The target is 4-carboxymuconolactone decarboxylase from Actinomycetes: MKTFSGYEMSTRAAAGREVYARNFGVDAAEVERIMTEHAGAAFTREAYEAAGGPGWQSPALTDRERSIAVISALVALNVTDGRLSTYLALARRTGIDEEGLTALMILLSAYLGQPYTSLAMEAVRRTAGLDVGSSTGSAAN

The starting binder is a 113-residue nanobody: QVQLQESGGGLVQAGGSLRLSCAASGNSLSYYNTGWYRQAPGKEREFVAAINFMIGTKYADSVKGRFTISRDNAKNTVYLQMNSLKPEDTAVYYCASDDGKYWGQGTQVTVSS

A model of the two together, with the target as the first chain:
């Protein structure tokens, strides 16, 4: 299906952009600008097509299950910055509590080893209070 | 490893403005969630503002409309523009990055009436 002259984006790519907007907490126009700035237009368009496909769209998985899968992949690659924080937030929004995230890191330690999973566990603990909005709880160290 | 250095604090009259800077060295802030916290004497540290790596922002209710957080990746620096300052904004302001993994030493902001 084609769109009007002057702008074209496949239905699949548009759905993928909405997945990124939802996951990162920014609107779709901001997603386009920010992702293009980080990774360039060509990579961003392919990322939208992938996110608009069955990985994020199939009813066979829930976003809770997707968050576990993406967190596991990021931990395996030692990605513990804001990219991990995004999917920890998704996991929490979809009902995985702190005990559940701890259990996930313990599970992963059997396959990845404790040095990498301990870094991820530190991120779990650091992010536990940051979504409160008005204040942080106890001391940071 | 990232080292954070706050600057721009000081004494200002109520209604005035200050701009705080959080300059990072050792690594880029571009994929880190970075924020500002403040602590007044005898009070718990409280959240002020944050900017995620996708430029999404979040503010404490007490500062919405008066404070603006921004980032300059080329300078590896996060800013807090503070306008319409009130005496209750008096505190030590801390920069924290990577969701609180790294903390600066703090900069004093004092708002006189």
């Amino acid at each position: 299906m084609k769109t009007f002259s002057g702008y074209e984006m496949s239905t699949r790519a548009a759905a993928g952009r909405e997945v990124y907007a939802r996951n990162f907490g920014v609107d779709a126009a901001e997603v386009e600008r920010i992702m293009t700035e980080h990774a360039g237009a060509a990579f961003t368009r392919e990322a939208y097509e992938a996110a608009g496909g069955p990985g994020w769209q199939s009813p066979a998985l829930t976003d809770r299950e997707r968050s576990i899968a993406v967190i596991s992949a990021l931990v395996a690659l030692n990605v513990t910055d804001g990219r991990l924080s995004t999917y920890l937030a998704l996991a929490r929004r979809t009902g995985i509590d702190e005990e559940g995230l701890t259990a996930l890191m313990i599970l992963l330690s059997a396959y990845l080893g404790q040095p990498y999973t301990s870094l991820a566990m530190e991120a779990v603990r650091r992010t536990a209070g940051l979504d409160v909005g008005s204040s942080t709880g106890s001391a940071a160290n | 490893q990232v080292q954070l250095q706050e600057s721009g604090g000081g004494l200002v009259q109520a209604g005035g403005s200050l701009r705080l800077s959080c300059a990072a060295s050792g690594n880029s802030l571009s994929y880190y969630n970075t924020g500002w916290y403040r602590q007044a004497p005898g009070k718990e540290r409280e959240f002020v503002a944050a900017i995620n790596f996708m430029i999404g922002t979040k503010y404490a209710d007490s500062v919405k409309g008066r404070f603006t957080i921004s980032r300059d990746n080329a300078k590896n620096t996060v800013y807090l523009q503070m306008n319409s300052l009130k005496p209750e904004d008096t505190a030590v302001y801390y920069c924290a990055s990577d969701d609180g993994k790294y903390w600066g030493q703090g900069t004093q902001v004092t708002v006189s009436s």

The site on the target includes helix residues F24, I34, H38, G82, R83, S85, T86, R126 and T127, along with loop residues such as D81, L130 and D131. All three of the nanobody's CDR loops reach it. Numbering runs sequentially along each chain and follows no antibody scheme.

Each mutant carries one swap and is compared with the incumbent, the best design so far. All structures and effects here are computed predictions, plausible but untested by experiment.

## Mutant 1: D99N

With D99N in CDR3, the binder is predicted to bind the target far less readily. D99 hydrogen-bonds to the target's S85 and rests against its T127 and L130, while the mutant has no reliable placement. Asparagine is nearly the same shape as aspartate, so the negative charge may be what matters.

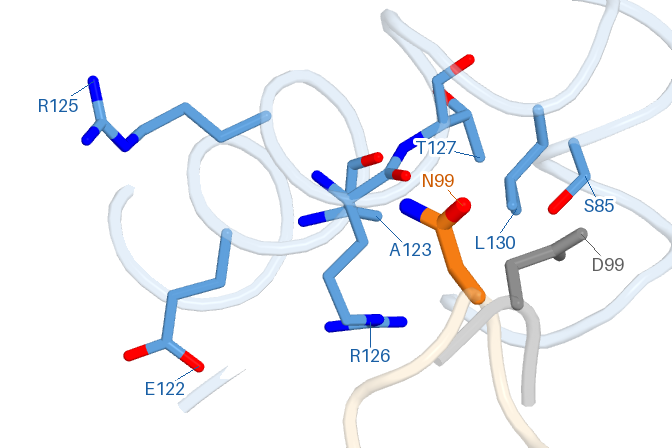
D99N laid onto the earlier design's pose, with the old side chain in gray, the new one in orange and target residues including S85, T127 and L130 in blue. Dashes in these pictures mark polar contacts in a single prediction; the discussion ignores those that don't recur across predictions.

## Mutant 2: F53W

Predicted binding improves after F53W in CDR2. The phenylalanine lies against the target's F24, G82 and R83. In a shifted pose, tryptophan keeps those neighbors, reaches the target's H38, and hydrogen-bonds to its T86 and the backbone of its G82.

A larger ring system with a polar NH seems to suit this partly greasy, partly polar patch. This mutant becomes the incumbent.

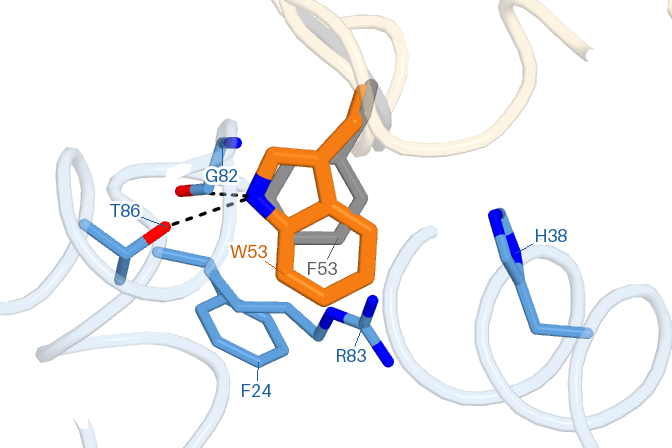
F53W among target residues F24, H38, G82, R83 and T86.

## Mutant 3: Y31P

On this prediction, Y31P in CDR1 would make binding much weaker. Y31 touches the target's H38, D81 and R83, and its backbone hydrogen-bonds to that of target G82. With proline, no convincing complex emerges. Proline removes both the aromatic ring and the backbone NH, and it constrains the loop, so any of these changes could be responsible.

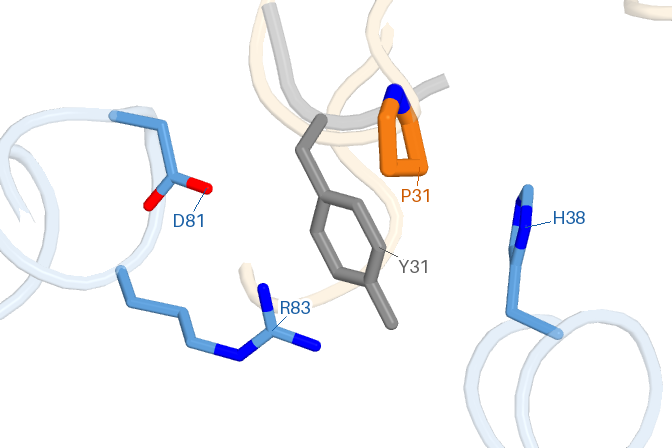
Y31P beside the target's H38, D81 and R83.

## Mutant 4: W53H

Introducing W53H into CDR2 sharply lowers the binder's predicted affinity. Tryptophan spans the target's F24, H38, G82, R83 and T86, whereas the histidine version finds no dependable fit. Histidine can also hydrogen-bond, but even phenylalanine supports a complex here, which suggests that the position needs a broad hydrophobic face.

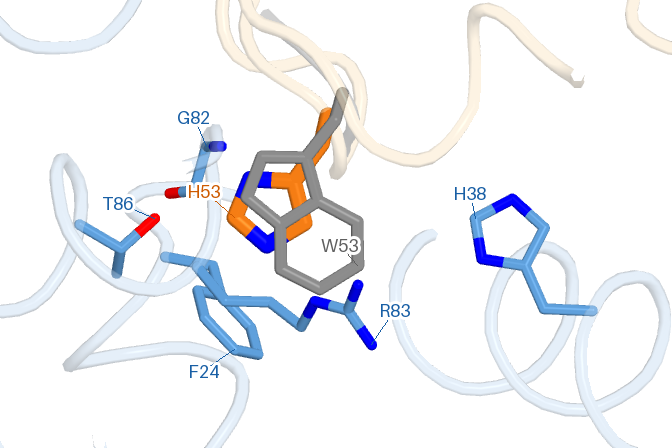
W53H with target residues F24, H38, G82, R83 and T86.

## Mutant 5: K101R

Under K101R in CDR3, modelled binding is essentially unaffected. Like lysine, arginine leans on the target's R126, leaving two positive charges close together. A new contact between binder W103 and target V132 brings no clear benefit, and the incumbent keeps K101.

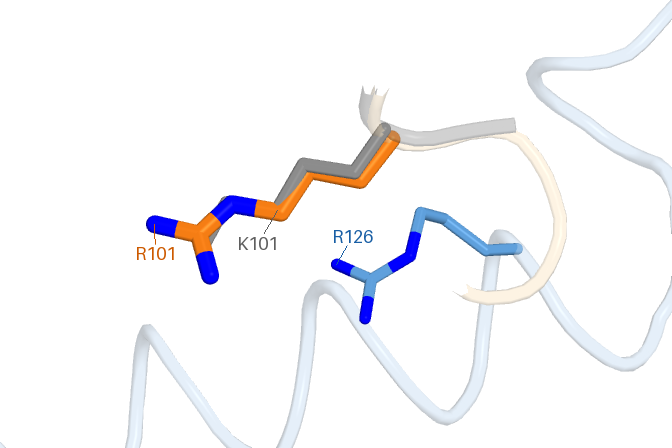
K101R next to the target's R126.

## Mutant 6: D99Q

D99Q in CDR3 is expected to impair binding severely. Aspartate bonds to the target's S85 and touches its T127, but with glutamine the binder's position is uncertain. This second neutral amide fits the idea that charge matters, although its extra length could also hurt.

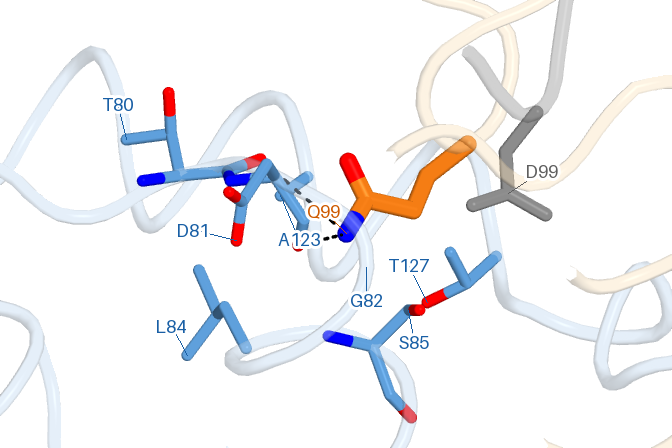
D99Q amid target residues including D81, G82, S85 and T127.

## Mutant 7: Y32S

Carrying Y32S in CDR1, the binder is predicted to engage the target less readily. Tyrosine sits against the target's D81, while serine makes no lasting contact. The pose shifts, and binder D98 loses its salt bridge to target R126. The ring may therefore help hold the neighboring part of the interface in place.

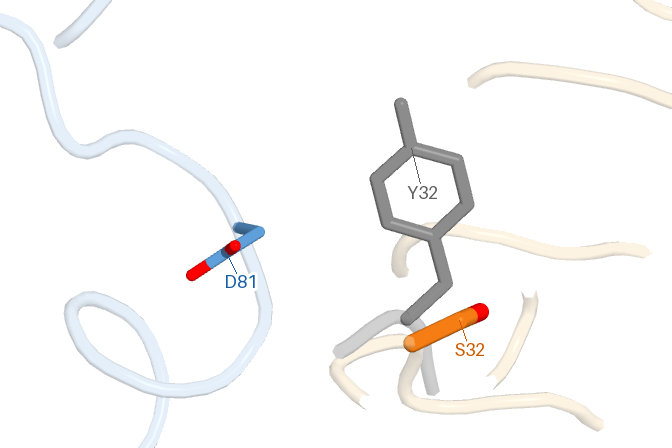
Y32S near the target's D81.

## Mutant 8: N33R

Computed binding deteriorates badly after N33R in CDR1. Asparagine only grazes the target's G82 and S85, yet the arginine mutant cannot be placed with confidence. There may simply be too little room for a long, charged side chain.

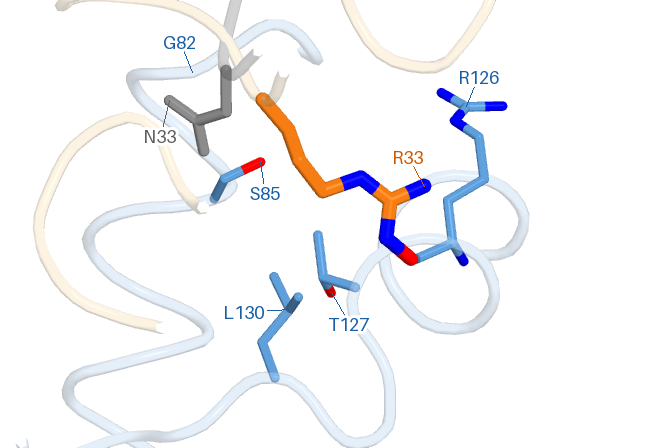
N33R with the target's G82, S85, R126, T127 and L130.

## Mutant 9: D98L

By this prediction, D98L in CDR3 would leave binding far weaker. D98 holds the target's R126 through a salt bridge and a backbone hydrogen bond, and the leucine version yields no trustworthy arrangement. Leucine cannot pair with the charge, and its greasy bulk probably fits poorly in these polar surroundings.

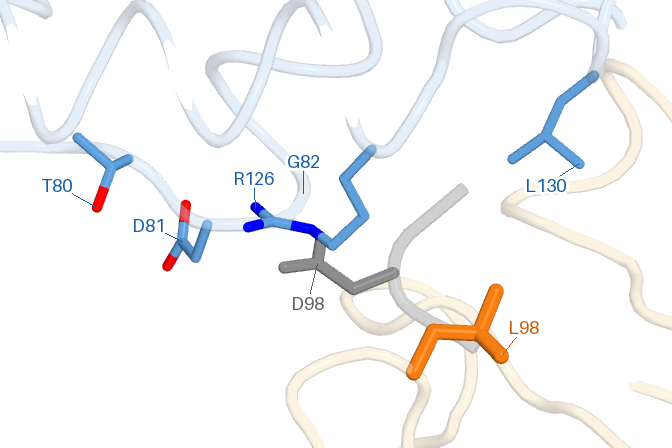
D98L among target residues T80, D81, G82, R126 and L130.

## Mutant 10: D99Y

Putting D99Y into CDR3 greatly lowers the expected affinity. Aspartate's contacts with the target's S85 and T127 give way to an unresolved interface. Tyrosine can hydrogen-bond, as asparagine and glutamine can, so that ability alone seems insufficient. All three results point to a need for a compact, negatively charged side chain.

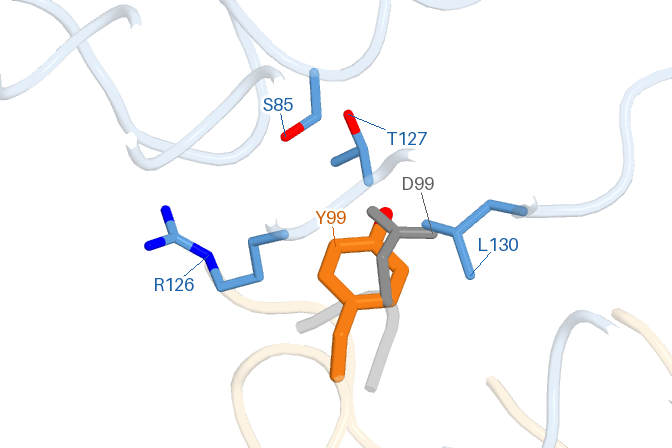
D99Y beside the target's S85, R126, T127 and L130.

## Mutant 11: Y32F

Under Y32F in CDR1, predicted binding stays about the same. Phenylalanine preserves the contact with target D81, while the pose adjusts and binder M54 meets target M35. Set beside the serine result, this suggests that the ring matters and its hydroxyl is dispensable. The incumbent retains Y32.

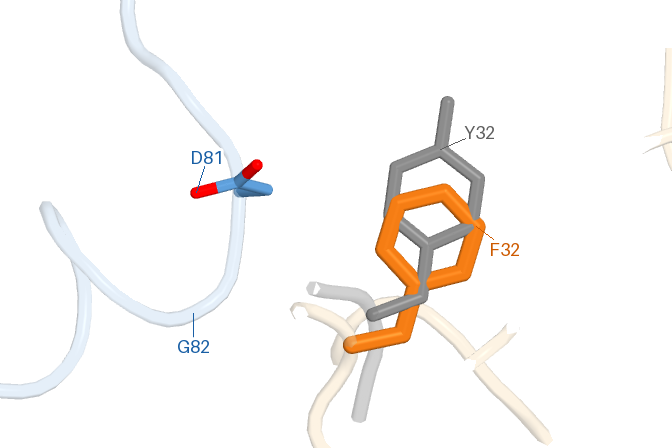
Y32F alongside target residues D81 and G82.

## Mutant 12: I55H

I55H in CDR2 is predicted to improve binding. Both side chains rest on the target's I34, and although the pose shifts, the contacts do not explain the gain. H55 joins W53 in the incumbent.

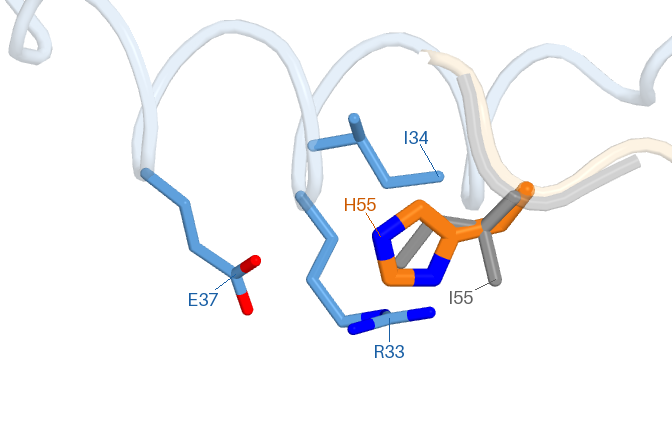
I55H near the target's R33, I34 and E37.

## Mutant 13: K101D

With K101D in CDR3, the binder is expected to bind less readily. Aspartate keeps lysine's contact with the target's R126 and adds a salt bridge to it, but also sits near the target's negatively charged E122. That repulsion may outweigh the new attraction, and neither lysine nor arginine would suffer it.

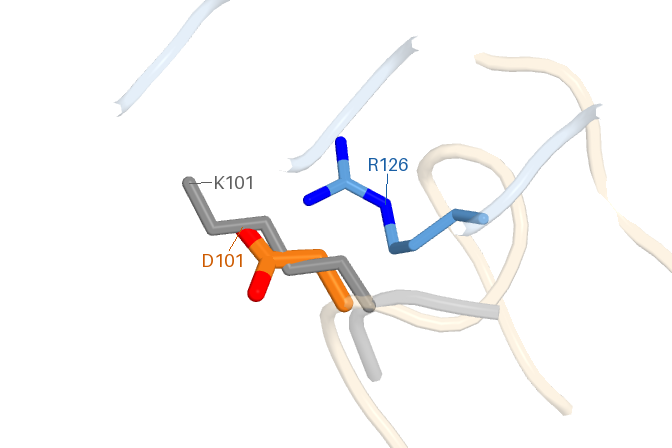
K101D beside target residue R126.

## Mutant 14: D98G

Modelled binding deteriorates after D98G in CDR3. The pose moves, and glycine keeps the backbone hydrogen bond to the target's R126 but cannot form the salt bridge. Both swaps at this position suggest that the charge pair is valuable. Leucine's steeper drop, though from an earlier incumbent, may reflect an added cost of bulk.

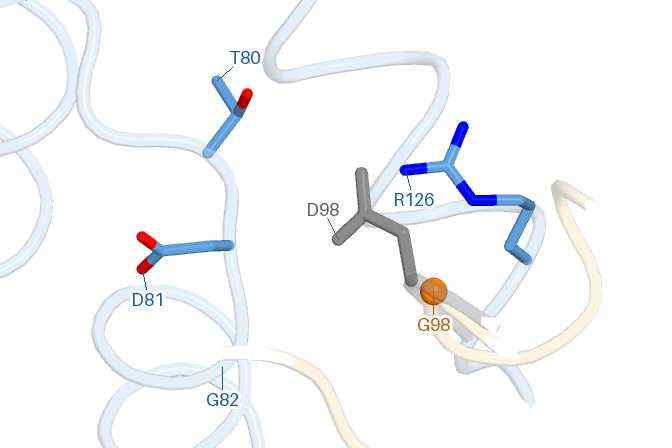
D98G with the target's T80, D81, G82 and R126.

## Mutant 15: S30R

On this prediction, S30R in CDR1 would make binding stronger. Serine scarcely reaches the target's H38, whereas the longer arginine lies against it and forms a hydrogen bond.

As the pose shifts, the binder's Y31 and W53 let go of H38, and its N52 gains a hydrogen bond to the backbone of target F24. The benefit may come from this whole rearrangement, and R30 is carried forward.

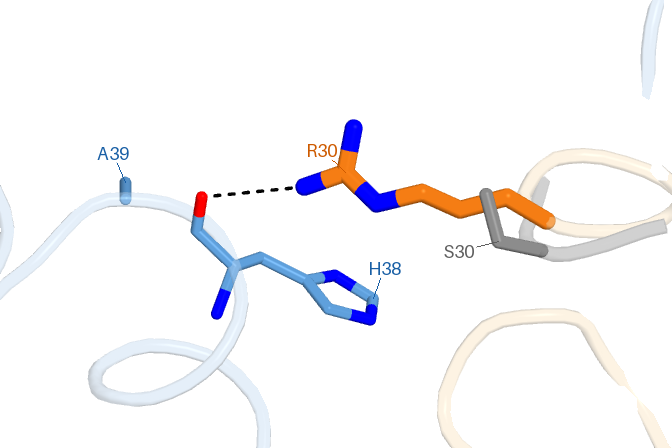
S30R next to the target's H38 and A39.

## What this target wants

The best design overall combines S30R, F53W and I55H: QVQLQESGGGLVQAGGSLRLSCAASGNSLRYYNTGWYRQAPGKEREFVAAINWMHGTKYADSVKGRFTISRDNAKNTVYLQMNSLKPEDTAVYYCASDDGKYWGQGTQVTVSS

Its interface is modelled with confidence, and it is predicted to bind far better than the starting nanobody.

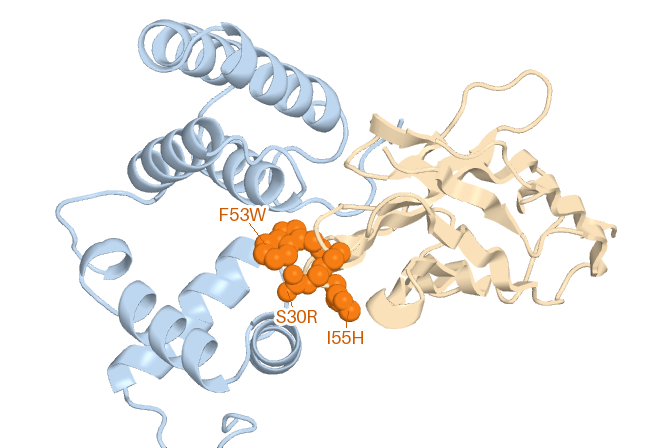
The whole final complex, with the target in pale blue, the binder in pale orange and the side chains changed by S30R, F53W and I55H as orange spheres.

The predictions favor an aromatic core on the binder. Tryptophan at 53 covers the target's F24, G82 and R83 and bonds to its T86. Tyrosine at binder position 31 supplies a ring and a backbone hydrogen bond, while either tyrosine or phenylalanine at 32 serves against target D81. Along the target helix bearing I34 and H38, the preferred binder residues are histidine at 55 and arginine at 30.

They also favor two aspartates in CDR3, with D98 facing the target's R126 and D99 facing its S85. Binder position 101 accepts lysine or arginine. The binder's N52, M54 and K58 also make contacts, but no swap tests their importance.

On the same predictions, the binder changes to avoid are neutral replacements for either aspartate, proline at 31, serine at 32, arginine at 33 and histidine at 53. Aspartate at 101 is also disfavored, a reminder to weigh any new salt bridge against the other charges nearby.